# Designing a minibinder for the Appr-1-p processing protein

The target is the Appr-1-p processing protein from Bacillus sp. FJAT-27916.

Target sequence: MHELKEYMAGRQLEPVVFESQLLRSATRHTEEEELQDFIETNRKPPLQQVLFSFIDEKGKTDSEIYTRAGVDRKLFSKIRTNPEYHPSKRTILALGFALELQEPDLEILLQAAGYSLSESETSDLVIRFFLEKAIYDIDLVNQGLDSMNLKPLTGIL

Starting binder: NEEREFKKLRKGIIIVLELFLEVFTGEKTREIVKEFIEAAKKAGDLKELKKLKKEIFSFFKKVRNQ

A model of the two together, with the target as the first chain:
Amino acid sequence: MHELKEYMAGRQLEPVVFESQLLRSATRHTEEEELQDFIETNRKPPLQQVLFSFIDEKGKTDSEIYTRAGVDRKLFSKIRTNPEYHPSKRTILALGFALELQEPDLEILLQAAGYSLSESETSDLVIRFFLEKAIYDIDLVNQGLDSMNLKPLTGIL
Amino acid sequence: NEEREFKKLRKGIIIVLELFLEVFTGEKTREIVKEFIEAAKKAGDLKELKKLKKEIFSFFKKVRNQ
């Protein structure tokens, strides 16, 4: 495609084409600035920051939390040290239960990892049930999931 | 606080056992689960409940493998 040729043809000495190209360029520049501002204004903390803030707030050790969650030490270390590592939803849920997070805080943790609790998936409804009952023991949660023929959060039954 | 932890664990054990009864139909297994529910209600301290939890999960494992 010949931008110059098209410019010259549209220009058939018609100022409208030139003015239109100028406006498109200016509009694009403004949209890029708006996108950058939107990103900077709306960026929320990454998973690692959210998770370790909850651990500090609860006054617990890493070992206490990953042991409660049934998450092995190497996996937990990867979450802490590698910002490129993306844990599974089940791993995030297990950590949330170990922290005894109520549903609003659990949703914050899930969202930081790019997940949510669905109101239409059976496994997520089972999770909500245990949250409402304030049952955070991972063994009990996993047994409840197993009774419904659902995959456990951690470990293989 | 140990008292709070005791009450939470007892509640959770009973709920999970009652959930099992809602879905499982084997008569003999259901009677054993009902006995576990009564034992959880009668447990006197956290140590006793933790021991009971281990017994319950050993039983669930056996049922799962049948």

All structures and binding effects here are computer predictions, not measurements.

## Along the target's Leu140–Asp146 helix

Does R64K, in binder helix 3, gain or lose affinity relative to the parent sequence? It is predicted to lose a great deal. Arg64 forms a salt bridge with the target's Asp146 and packs against its Leu157. Lysine keeps the bridge but loses Leu157, perhaps because it lacks arginine's reach. The binder's Lys11 also stops packing against the target's Lys133.

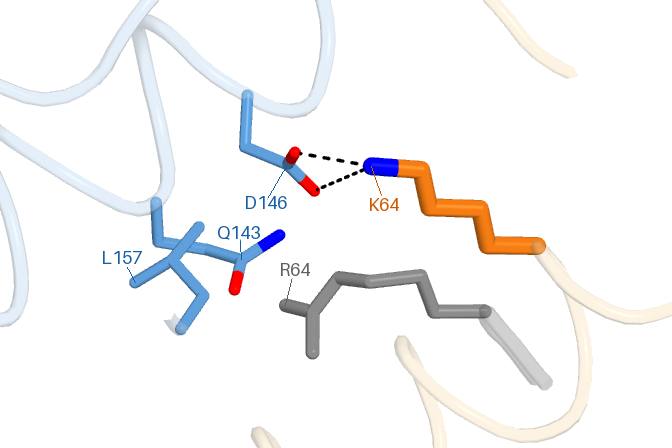
R64K beside the target's Gln143, Asp146 and Leu157, with the old side chain gray, the new one orange and target residues blue. In every panel, a dashed line is a polar contact in that particular model; only those that persist from model to model count as bonds in the text.

Which binds more tightly, the G12V variant or the parent sequence? The parent is predicted to, by far. Gly12, in binder helix 1, just grazes the target's Ile135 and Leu140, and with valine the complex cannot be modelled reliably. Glycine may let the helix approach more closely than a branched side chain allows.

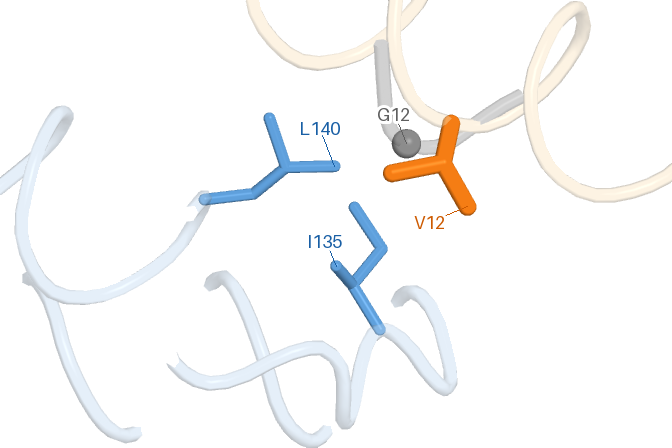
G12V beside the target's Ile135 and Leu140.

Does binding drop with F57Y, in helix 3? Yes, predicted binding drops sharply. Phe57 lies against the target's Asp139, Leu140 and Gln143, while tyrosine keeps only Gln143. The added hydroxyl probably upsets the ring's fit. The binder's Phe20 and Lys53 gain packing, but Lys11 loses its packing on the target's Lys133.

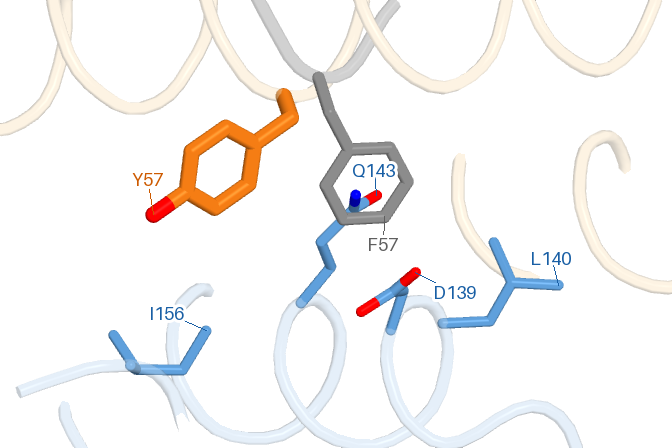
F57Y beside the target's Asp139, Leu140, Gln143 and Ile156.

## The middle of helix 1

Does I15H cost anything in binding? Yes, the predicted cost is large. Ile15 nestles against the target's Phe129, Lys133 and Ile135, whereas histidine yields no dependable binding arrangement. A polar ring seems a poor match for this largely hydrophobic patch.

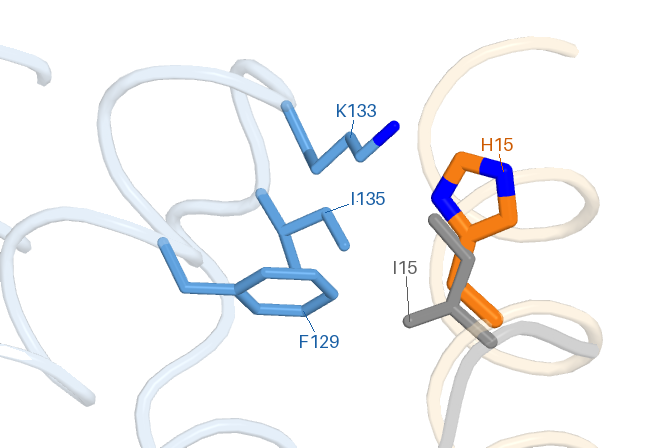
I15H beside the target's Phe129, Lys133 and Ile135.

Does I13Y raise or lower affinity? It lowers predicted affinity steeply. Ile13 packs against the target's Leu140, and with tyrosine the binder's placement becomes uncertain. The larger ring may crowd either the target or the binder's own helices.

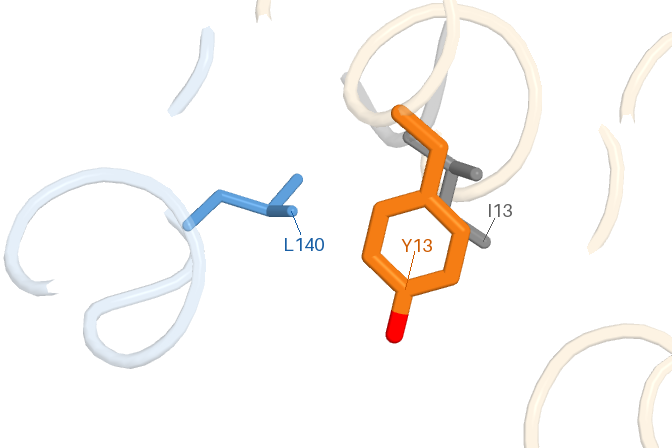
I13Y beside the target's Leu140.

Between the G12L variant and the parent sequence, which holds the target more tightly? The prediction strongly favors the parent. Glycine's slight contact with the target's Ile135 and Leu140 again gives way to an unreliable complex. Leucine suits helices better than valine does, so lack of room is the likelier problem.

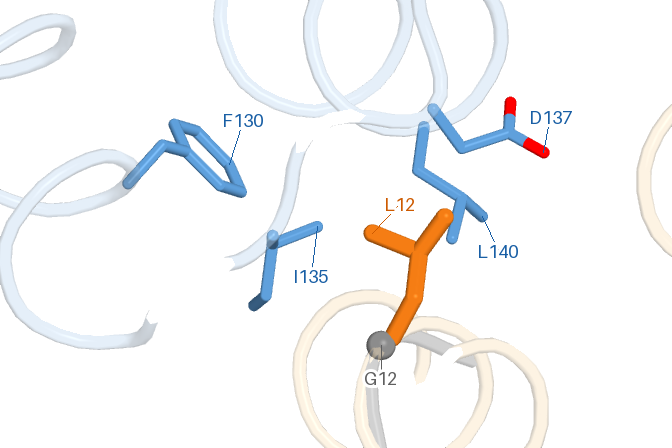
G12L laid onto the parent's pose, beside the target's Phe130, Ile135, Asp137 and Leu140.

Does G12P weaken binding? Yes, modelled binding falls a long way. No convincing arrangement replaces the close approach to the target's Ile135 and Leu140. Proline adds bulk, as valine and leucine do, and it may also distort the helix because it lacks a backbone amide hydrogen.

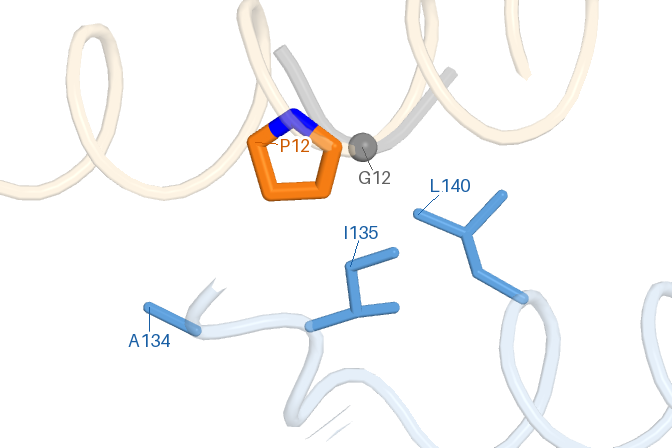
G12P laid onto the parent's pose, beside the target's Ala134, Ile135 and Leu140.

## Helix 3 and position 15

Is there a price for S58A, in helix 3? No, predicted binding improves, and the mutation enters the parent sequence. Neither serine nor alanine touches the target consistently, so contacts do not explain the gain. Alanine favors helices and may steady the one carrying neighboring Phe57.

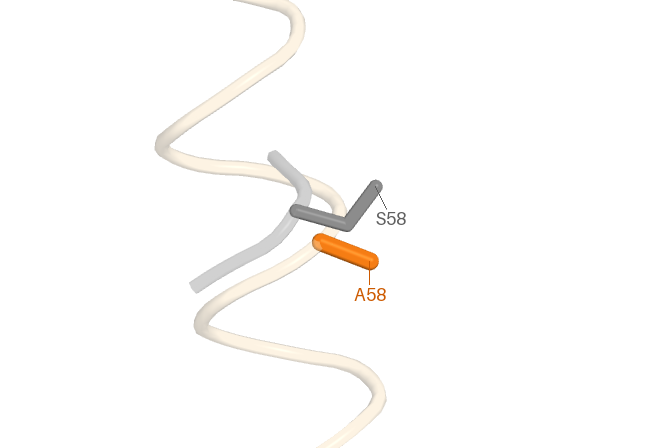
S58A, with no target residue close enough to be drawn.

Does I15V, in helix 1, gain or lose affinity? It is predicted to gain, and joins Ala58 in the parent sequence. Valine keeps isoleucine's packing against the target's Phe129 and Ile135 but gives up Lys133. That loss offers no obvious explanation, though a smaller side chain that stays hydrophobic, unlike histidine, may seat more comfortably.

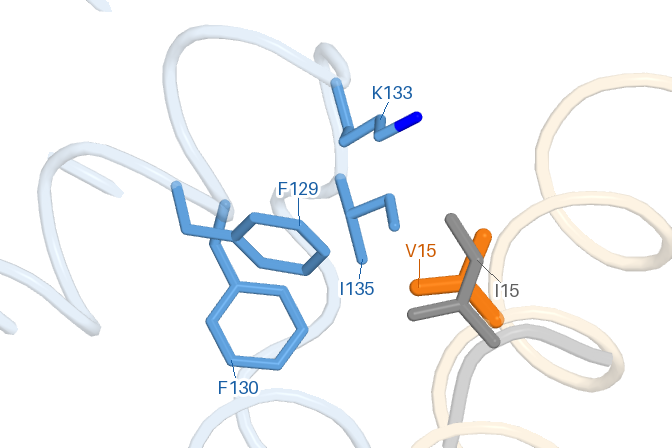
I15V beside the target's Phe129, Phe130, Lys133 and Ile135.

Which binds more tightly, the updated parent sequence or its R64K variant? The parent is predicted to. Here Arg64 hydrogen-bonds to the target's Gln143, besides pairing with Asp146 and packing against Leu157. Lysine holds on to Asp146 alone, suggesting that charge is only part of what arginine supplies.

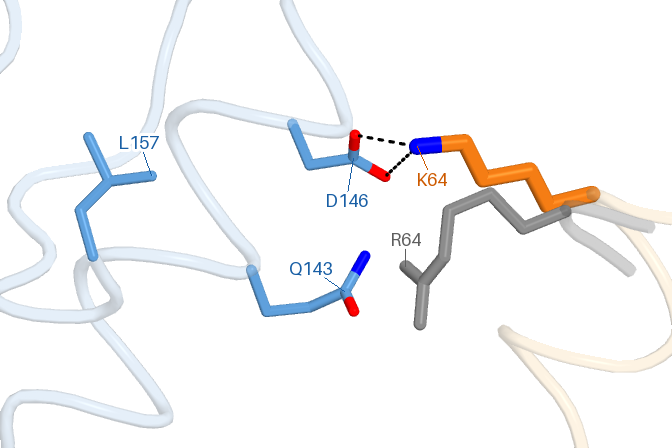
R64K in the updated parent, beside the target's Gln143, Asp146 and Leu157.

Does binding fall with K53P, in helix 3? Yes, it is predicted to fall drastically. Lys53 forms salt bridges with the target's Asp137 and Asp139, while the proline variant has no trustworthy bound structure. Proline removes the charge and may bend the helix, and this round cannot separate those effects.

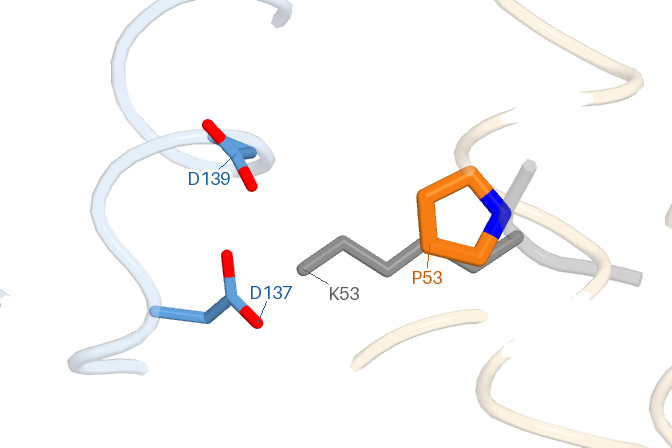
K53P laid onto the parent's pose, beside the target's Asp137 and Asp139.

Does F57I cost any binding? Yes, some predicted binding is lost. Of Phe57's partners on the target, Asp139, Leu140 and Gln143, isoleucine retains only Asp139. The binder's Lys53 and Arg64 gain packing, but Val16, Leu19 and Val23 lose contacts along the target's helix. Together with the tyrosine result, this suggests that the site prefers a flat, wholly nonpolar ring.

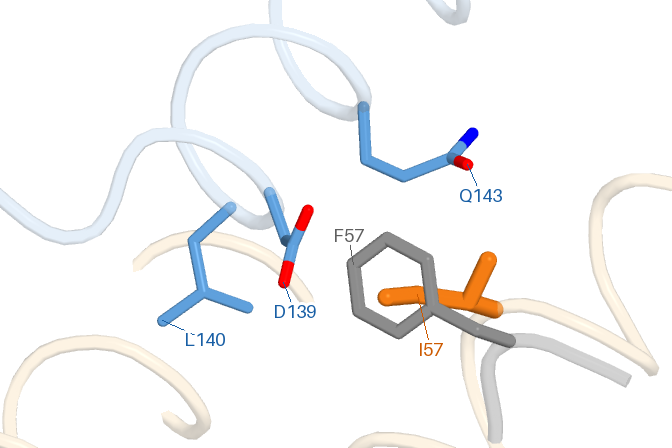
F57I beside the target's Asp139, Leu140 and Gln143.

## Across both contact helices

Do K8R, F20W, R64K and N65S together gain or lose affinity? They are predicted to gain, and all four enter the parent sequence. In helix 1, Arg8 keeps lysine's salt bridge with the target's Glu100 and adds packing against Tyr136. Phe20 only brushes the target's Ser147, whereas Trp20 packs against Asp146 and Ser147 and hydrogen-bonds to the backbone of Gln143, as its ring NH allows.

In helix 3, Lys64 keeps the bonds to the target's Gln143 and Asp146 but loses Leu157, and position 65 makes no lasting contact before or after. Elsewhere, the binder's Val15 picks up the target's Lys133, while Leu19 leaves Gly144. No single mutation can take the credit. R64K alone is unfavorable in both earlier rounds, so its companions may be offsetting it.

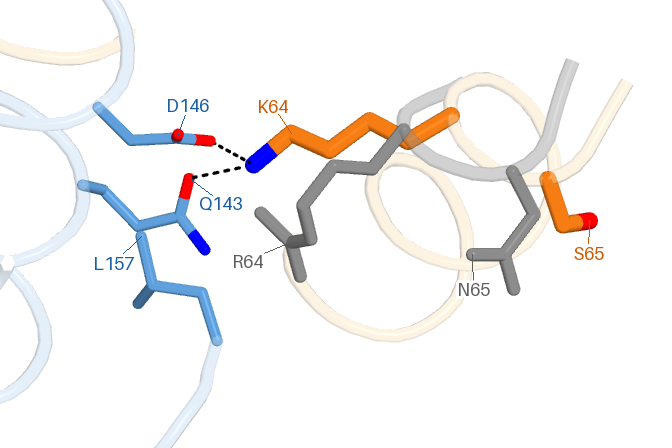
R64K and N65S beside the target's Gln143, Asp146 and Leu157.

Which is the tighter binder, the L9Y variant or the new parent sequence? The parent, by a wide predicted margin. Leucine and tyrosine alike only skim the target's Asp137 and Leu140 from helix 1, so direct contacts explain little. The binder's Val23 loses the target's Ser147, and Lys53 shifts its packing from Asp139 to Leu140, hinting that the ring disturbs how the helices sit.

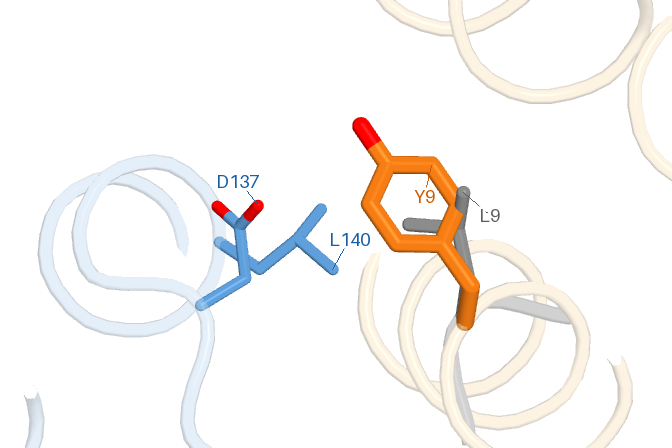
L9Y beside the target's Asp137 and Leu140.

Does binding drop when W20F, E22A, F57I and F60N are combined? Yes, it is predicted to drop. Phe20 packs against the target's Gln143 and Ser147 but loses tryptophan's backbone hydrogen bond and its Asp146 contact. Position 22 has no steady target partner either way. Ile57 keeps the target's Asp139 and Gln143 but loses Leu140, and Asn60 trades phenylalanine's packing on Gln143 for hydrogen bonds to Gln143 and Asp146.

The binder's Lys53 and Lys64 also gain contacts, yet these apparently cannot make up for the lost aromatic surface. The blame cannot be pinned on one mutation, although F57I is also unfavorable alone.

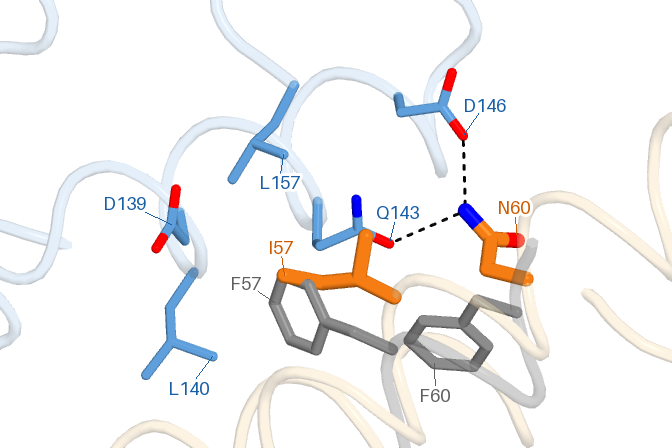
F57I and F60N beside the target's Asp139, Leu140, Gln143, Asp146 and Leu157.

Does V16I, in helix 1, cost anything? Yes, much predicted binding is lost. Isoleucine keeps valine's packing against the target's Phe130 and Leu140 and adds Gln143. However, the binder's Val15 loses the target's Lys133, and Trp20 loses its backbone hydrogen bond and its packing on Asp146. The extra carbon may wedge the helix away from the surface.

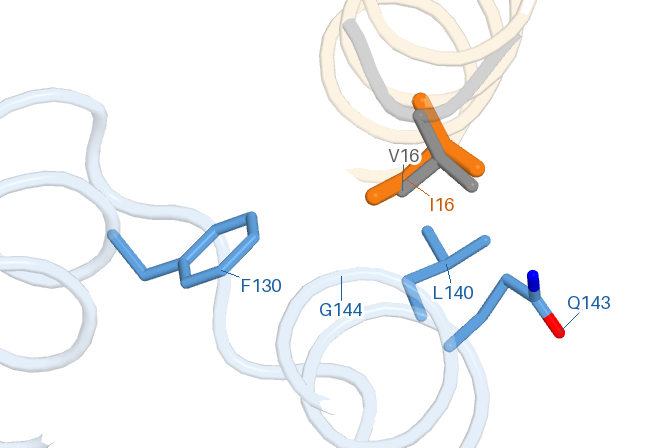
V16I beside the target's Phe130, Leu140, Gln143 and Gly144.

## The interface as a whole

The best design carries K8R, I15V, F20W, S58A, R64K and N65S. It is predicted to bind far better than the starting binder, with a confidently modelled interface.

Final binder: NEEREFKRLRKGIIVVLELWLEVFTGEKTREIVKEFIEAAKKAGDLKELKKLKKEIFAFFKKVKSQ

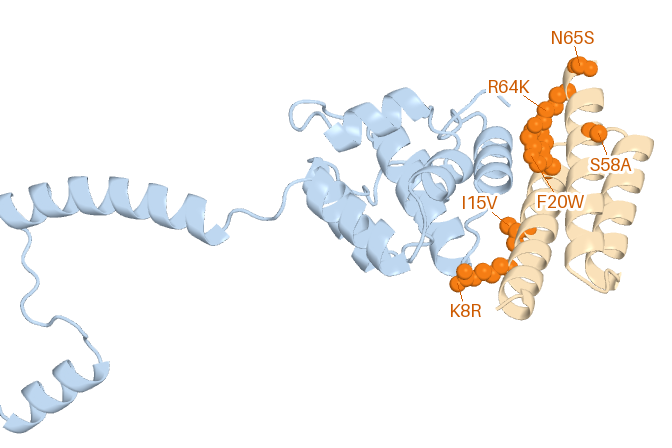
The final complex, with the target pale blue, the binder pale orange and side chains that differ from the start shown as orange spheres.

The predictions favor a close, compact fit between binder helix 1 and the target's Phe129, Phe130, Ile135 and Leu140. That means glycine at binder position 12, isoleucine at 13 and valine at 15 and 16. In helix 3, they favor Phe57 across the target's Asp139, Leu140 and Gln143, with helix-friendly Ala58 next to it. The best design also sets Trp20, Val23 and Phe60 along the target's Gln143–Ser147 stretch, though their separate contributions are untested.

Around this core, the favored design pairs positive side chains with the target's acids: Arg8 with Glu100, Lys53 with Asp137 and Asp139, and Lys64 with Asp146. Arginine does better at 64 when that position alone is varied. The binder's Lys11 adds a hydrogen bond to the backbone of the target's Lys133.

The predictions argue against added bulk at binder positions 9, 12, 13 and 16, histidine at 15, tyrosine or isoleucine at 57, and proline at 12 or 53. They favor preserving the fit of the whole interface over gaining a contact at one position.